# Shaping a nanobody against a DUF4936 protein

The target is a DUF4936 domain-containing protein from Betaproteobacteria.

Target sequence: MAAALYIYYRVQDNILLIRQQAETLLAEIEKTIGIKGRLLQRRDDAQTWMEVYETVADTAALQQALQGALATRPLLAALARHEEWFVPLA

Starting nanobody, numbered sequentially along the chain: QVQLVESGGGLVQPGGSLRLSCAASGRAPSGGTINIMAWFRQAPGQGLEAVATINIFTGGAYYADSVKGRFTISRDNSKNTLYLQMNSLRAEDTAVYYCAAIYSGSSQKVYWGQGTLVTVSS

In silico complex, binder last:
Amino acid sequence: MAAALYIYYRVQDNILLIRQQAETLLAEIEKTIGIKGRLLQRRDDAQTWMEVYETVADTAALQQALQGALATRPLLAALARHEEWFVPLA
Amino acid sequence: QVQLVESGGGLVQPGGSLRLSCAASGRAPSGGTINIMAWFRQAPGQGLEAVATINIFTGGAYYADSVKGRFTISRDNSKNTLYLQMNSLRAEDTAVYYCAAIYSGSSQKVYWGQGTLVTVSS
């Protein structure tokens, strides 16, 4: 059963650099494991961003790919990244 | 506040080597730690690129693909100094190199050095 991963954090400084790191991270994840993520901003709080990875068949592969991609993206890696895993409601 | 001072930049021929140093001083705010130190660079007309990172707690080092195998990041804990050994330099390595210390507490703070210019030209 495919899962979805939602990762949210606050971006208060270095916004353009953090955006660049988040966008290139999404591209790297798509390249390495084929999952096309999305980067969202909370409607009522511009400083809260969310990465969304849906239809995740192999959660360990995504976690490992994220860990590798974050290693070269230190501004993004140092944020308090709150992770929430969801599955379809049965 | 944390202060970072880079040194070691200069003019070098292609294929040459340079070692950059980043001396850290001052105190980070209470309630958090510096988790990551990194070297960034900015080539003319380009954005900032993270070139090498080091995790302060594990000592793990990571590199951009463009410099992997040629550059080595290291840290001397006793001297609170970060290094970047740059070997086999190429014209495309020409940039201003910045040291960064990334503090993680209730909010992230990044301390930046002033930068040191590296020019690779024949």

All structures and outcomes here are computed predictions, untested by experiment.

## CDR3 and the target helix around Leu75

The first step changes binder Ser104 to Thr. The serine, in CDR3, hydrogen-bonds to the backbone of target Ala78. Taken on its own, the substitution appears neutral for predicted binding, so the starting design remains the baseline, the best design so far. Threonine only grazes Ala78, and binder Ile102 loses its contact there, suggesting that neither interaction is essential.

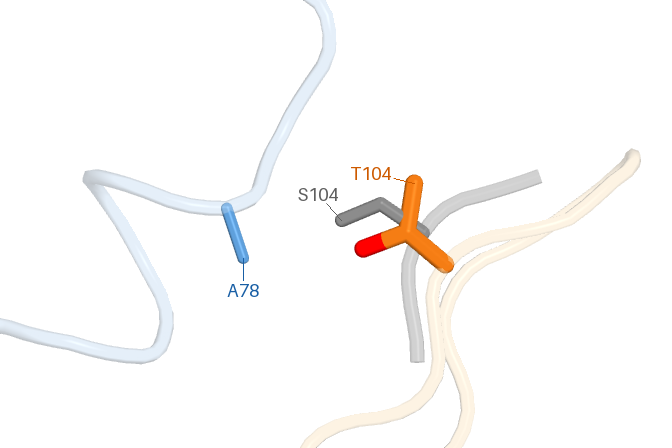
Ser104 to Thr beside target Ala78, with the old side chain gray, the new one orange and the target blue. Throughout, dashed lines are the polar contacts of just the one model drawn; the text follows the consensus of the predictions, so the two can differ.

Next comes Ile102 to Phe, at a CDR3 position resting against target Pro74, Leu75 and Ala78. Predicted binding is greatly diminished, and the isoleucine stays. No reliable bound arrangement emerges, perhaps because a rigid aromatic ring is too large for this spot on the helix.

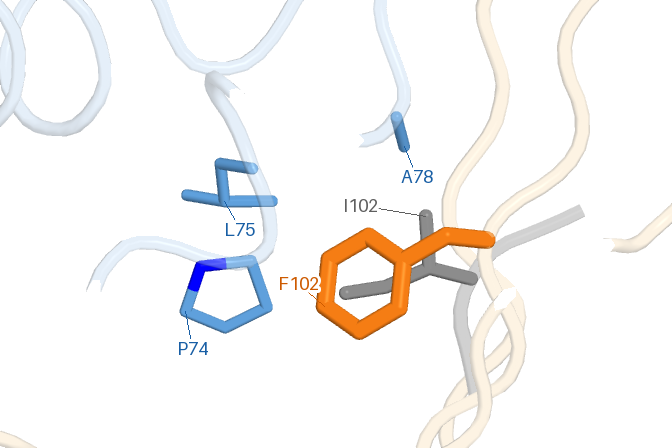
Ile102 to Phe with target Pro74, Leu75 and Ala78.

The following step combines Ile102 to Thr, Gln108 to Tyr and Val110 to Leu, all in CDR3. The glutamine hydrogen-bonds to the backbone of target Leu75 and touches Leu79, while the valine leans on Leu75. The trio is a large loss for predicted binding and is dropped. Its placement is uncertain. Threonine may make a greasy contact too polar, but this step cannot separate the effects.

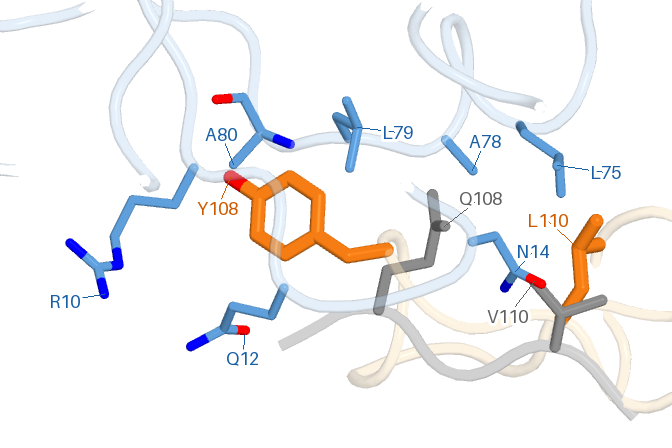
Gln108 to Tyr and Val110 to Leu, overlaid on the baseline pose near target Asn14, Leu75 and Leu79.

## CDR2 at target Ala71 and Pro74

Binder Thr53 to Asp replaces a CDR2 residue that hydrogen-bonds to the backbone of target Ala71 and sits against Pro74. As I read the prediction, this is a heavy loss for binding, so threonine stays. The variant finds no convincing pose. Burying a negative charge beside a proline ring and backbone carbonyls is plausibly costly.

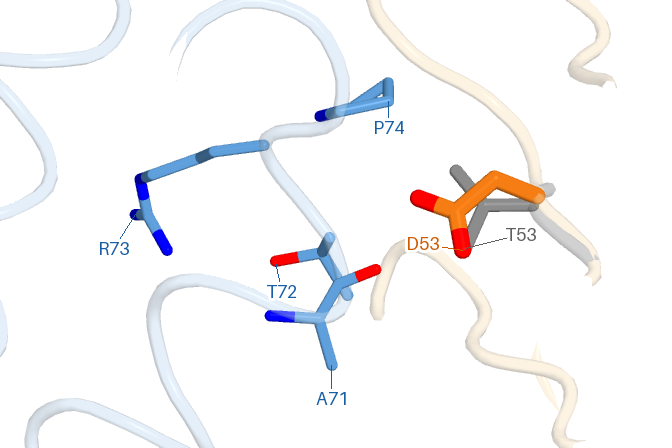
Thr53 to Asp, overlaid on the baseline pose near target Ala71, Thr72, Arg73 and Pro74.

Thr53 to Gly removes that same side chain altogether. Grafting it onto the baseline greatly loosens the predicted grip, and it is set aside. The complex is again poorly defined. Since glycine adds neither charge nor bulk, threonine probably contributes something itself, such as packing against target Pro74 or steadying CDR2.

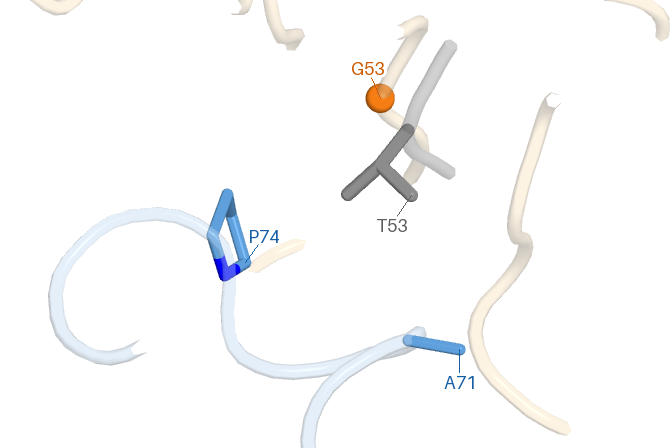
Thr53 to Gly with target Ala71 and Pro74.

Tyr62 to Val comes paired with Val110 to Met. The binder's CDR2 tyrosine covers target Ala71, and its CDR3 valine meets target Leu75. Taken together, the substitutions appear to strongly disfavor binding in the model, and neither is kept. With no dependable structure, lost aromatic surface and crowding by the longer methionine are both possible causes.

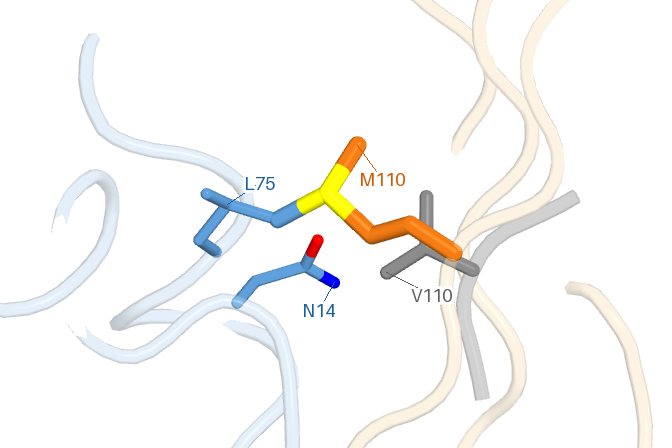
Val110 to Met with target Asn14 and Leu75.

## The loops along target Ala71 to Leu79

Now Ile36 to Gln joins Gln108 to Arg. The binder's CDR1 isoleucine just brushes target Pro74, while its glutamine contacts target Leu75 and Leu79. Predicted binding is sharply diminished, and the baseline stands. The model cannot place this variant with confidence. Both new side chains are polar, which may suit this nonpolar surface poorly.

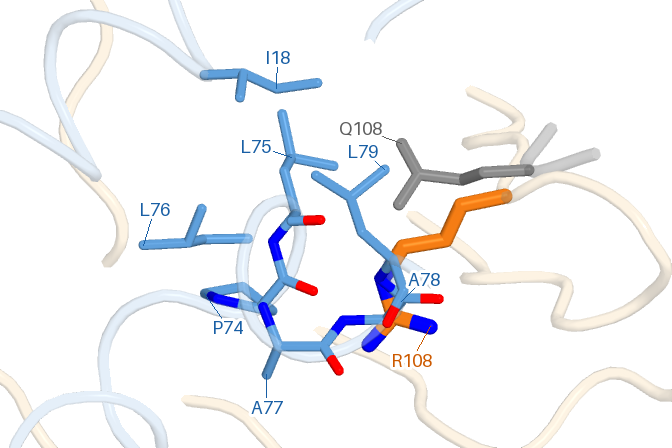
Gln108 to Arg, overlaid on the baseline pose near target Ile18, Leu75, Ala78 and Leu79.

Gln108 to Tyr then appears alone, replacing the amide that bonds to the backbone of target Leu75. It is a loss for predicted binding and is not retained. No clear pose results, though the broad ring may fit less easily than a flexible chain. The earlier trio fared worse, suggesting that its changes at binder positions 102 and 110 together added harm.

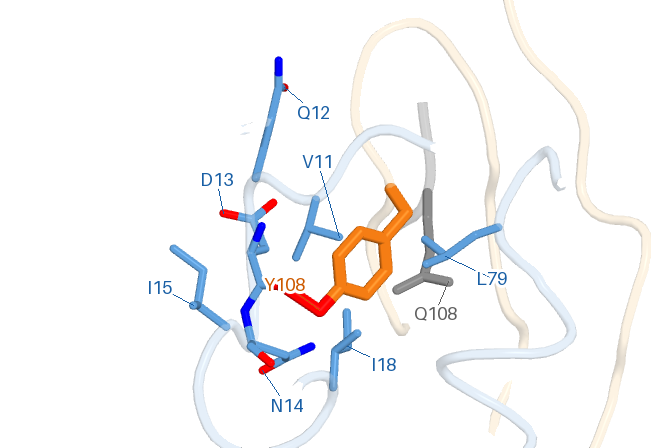
Gln108 to Tyr with target residues including Gln12, Asn14, Ile18 and Leu79.

Thr53 to Lys and Tyr62 to Phe alter the CDR2 residues facing target Ala71 and Pro74. The way I see it, the pair is a major loss for modelled binding, and the baseline is unchanged. The binding geometry is unresolved. A long, charged lysine is the likelier culprit, given the other results at binder position 53, but the missing tyrosine hydroxyl could matter too.

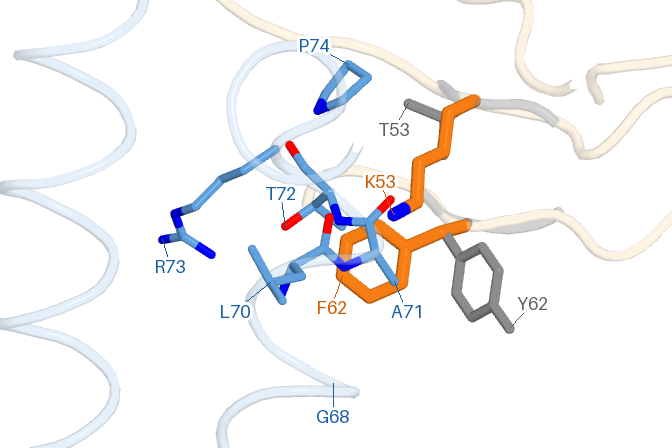
Thr53 to Lys and Tyr62 to Phe, overlaid on the baseline pose near target Ala71, Arg73 and Pro74.

The next step brings Gly32 to Tyr, Ser104 to Thr and Gln108 to Met. The binder's CDR1 glycine has no stable target contact, its serine bonds to target Ala78, and its glutamine meets target Leu75 and Leu79. Grafting these onto the baseline greatly improves its predicted grip, and all three carry forward.

Binder Met108 lies against target Leu75, Ala78 and Leu79, a nonpolar patch that should suit its flexible, hydrophobic chain. Binder Tyr32 makes no lasting contact, Thr104 only skims target Ala78, and Ile102 loses touch with that alanine. In the framework, Phe40 gains contact with target Leu17, and Trp112 hydrogen-bonds to target Asn14. Methionine is a plausible contributor, though this step does not isolate it.

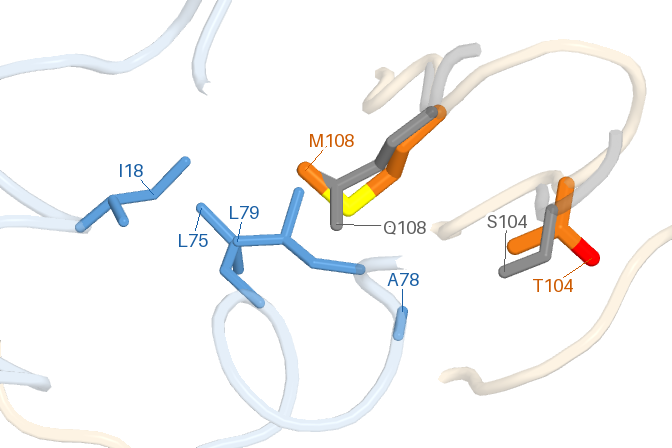
Gln108 to Met and Ser104 to Thr with target Ile18, Leu75, Ala78 and Leu79.

## Around target Pro74 and Leu75

Ala38 to Phe is combined with Tyr62 to Asn. The CDR1 alanine scarcely reaches target Pro74, and the tyrosine rests on target Ala71. Taken together, they appear to weigh heavily against predicted binding, and both are discarded.

The new residues do contact Pro74 and Ala71 respectively, and binder Ile102 regains target Ala78. However, binder Phe40 loses target Pro74 and Leu75, and Trp112 loses its bond to target Asn14. The added ring may wedge the framework away, although the asparagine could share the blame.

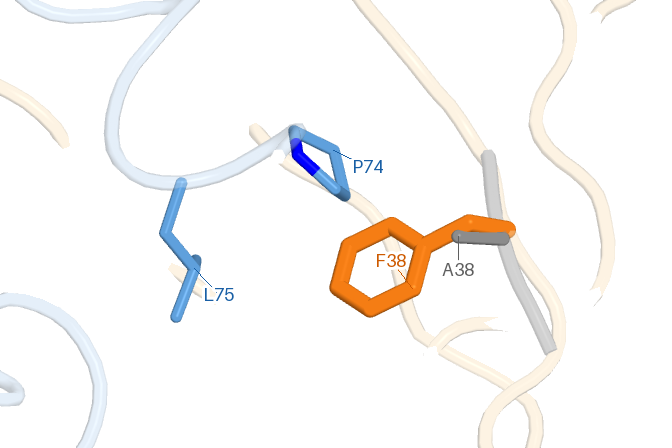
Ala38 to Phe with target Pro74 and Leu75.

Here Ala28 to Ser and Met108 to Gln are examined. The CDR1 alanine has no persistent target contact, while the methionine covers target Leu75, Ala78 and Leu79. Predicted binding is diminished, so neither is adopted.

Glutamine restores its bond to the Leu75 backbone, and binder Thr104 and Ser107 bond to the backbones of target Ala78 and Arg10. Yet binder Phe40 loses target Leu75, and the backbone of binder Leu48 loses a bond to target Gln20. Assuming the serine matters little, hydrophobic packing at position 108 seems worth more than the added hydrogen bonds.

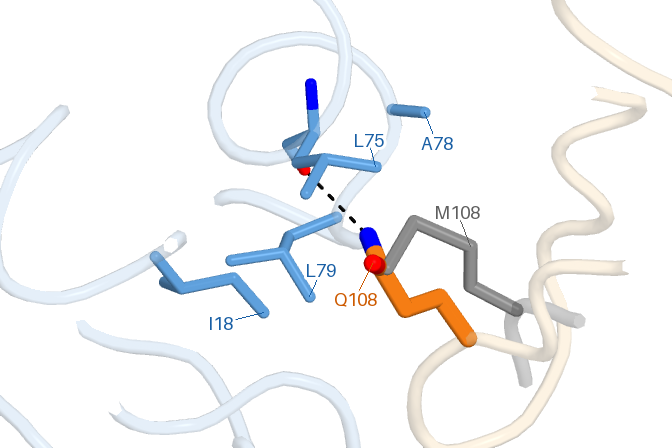
Met108 to Gln with target Ile18, Leu75, Ala78 and Leu79.

## CDR2 and the rim of the interface

Phe57 to Arg and Gly60 to Ala change CDR2 residues with no consistent hold on the target. The pair is a gain for predicted binding and enters the baseline. Neither new residue engages the target steadily, so the contacts do not explain the result.

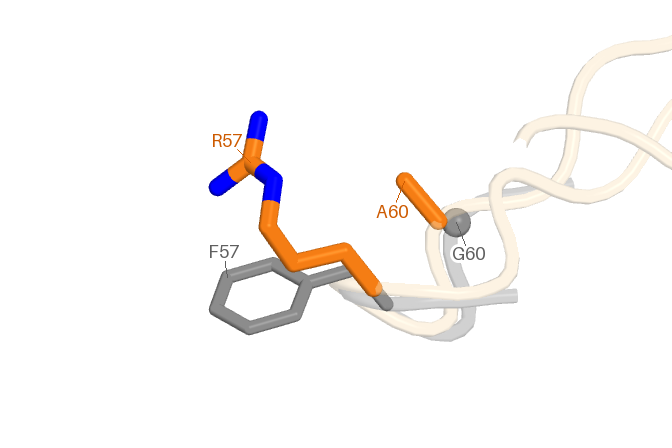
Phe57 to Arg and Gly60 to Ala, with no target residue close enough to draw.

Tyr62 to Glu accompanies Val110 to Ile. In this baseline, the binder's tyrosine touches target Ala71, and its valine touches target Asn14 and Leu75. I read the pair as a large loss for predicted binding, and it goes no further. No trustworthy pose emerges. Glutamate may be a poor partner for alanine, or isoleucine may overfill the valine's space.

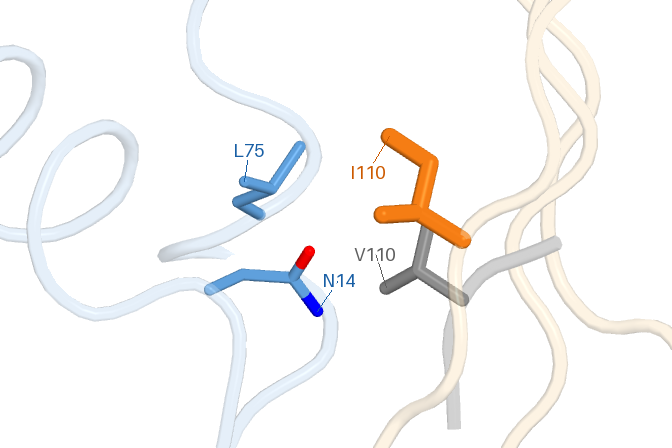
Val110 to Ile with target Asn14 and Leu75.

Asn55 to Tyr changes another CDR2 residue that lacks a steady target contact. Adding it to the baseline improves the predicted grip, and it is kept. The tyrosine lies against target Ala71 and hydrogen-bonds to the backbones of Leu70 and Ala71, probably spanning a gap that asparagine cannot. Binder Ile36 now meets target Ala78, and binder Ala38 meets target Pro74. Binder Thr53 gives up its hydrogen bond, suggesting that this bond is replaceable.

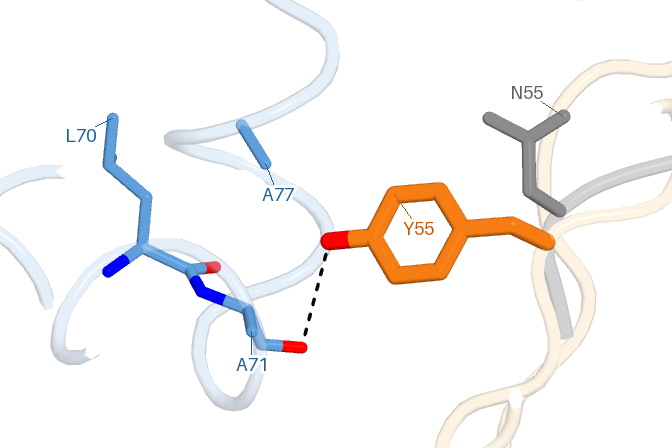
Asn55 to Tyr with target Leu70, Ala71 and Ala77.

Tyr55 to Ala puts a methyl group in place of the side chain contacting target Leu70 and Ala71. On its own, it appears to strongly disfavor predicted binding, so tyrosine stays. The model no longer settles on a pose, consistent with the ring and its hydroxyl anchoring this edge.

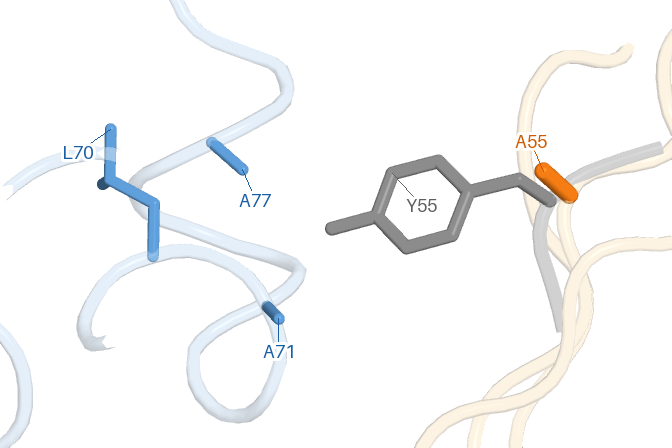
Tyr55 to Ala with target Leu70, Ala71 and Ala77.

## The whole interface

The best design of the series carries Gly32 to Tyr, Asn55 to Tyr, Phe57 to Arg, Gly60 to Ala, Ser104 to Thr and Gln108 to Met. It ranks far above the start in predicted binding, and its interface is modelled with confidence.

Its sequence: QVQLVESGGGLVQPGGSLRLSCAASGRAPSGYTINIMAWFRQAPGQGLEAVATIYIRTGAAYYADSVKGRFTISRDNSKNTLYLQMNSLRAEDTAVYYCAAIYTGSSMKVYWGQGTLVTVSS

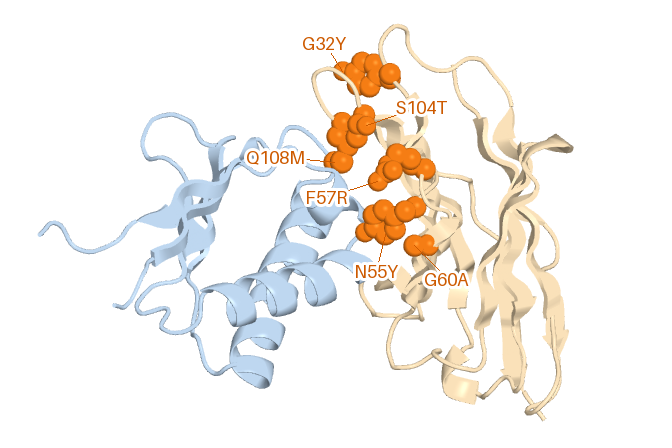
The whole complex, with the target pale blue, the binder pale orange and side chains that differ from the start as orange spheres.

The predictions favor a close, mostly hydrophobic fit over target Pro74, Leu75, Ala78 and Leu79. On the binder, that means a flexible nonpolar methionine at 108, an aliphatic isoleucine at 102 and a compact threonine at 53. Tyrosine at 55 adds packing and hydrogen bonds to the target backbone, while framework Phe40, Leu48 and Trp112 cover target Leu17. Binder Tyr62 and Val110 look worth preserving, although neither is ever changed alone.

The predictions argue against phenylalanine at 102, tyrosine at 108, aspartate or glycine at 53, and alanine at 55. Less certainly, because the evidence comes from combined substitutions, they also discourage bulk at 38 and charge at 62 or 108.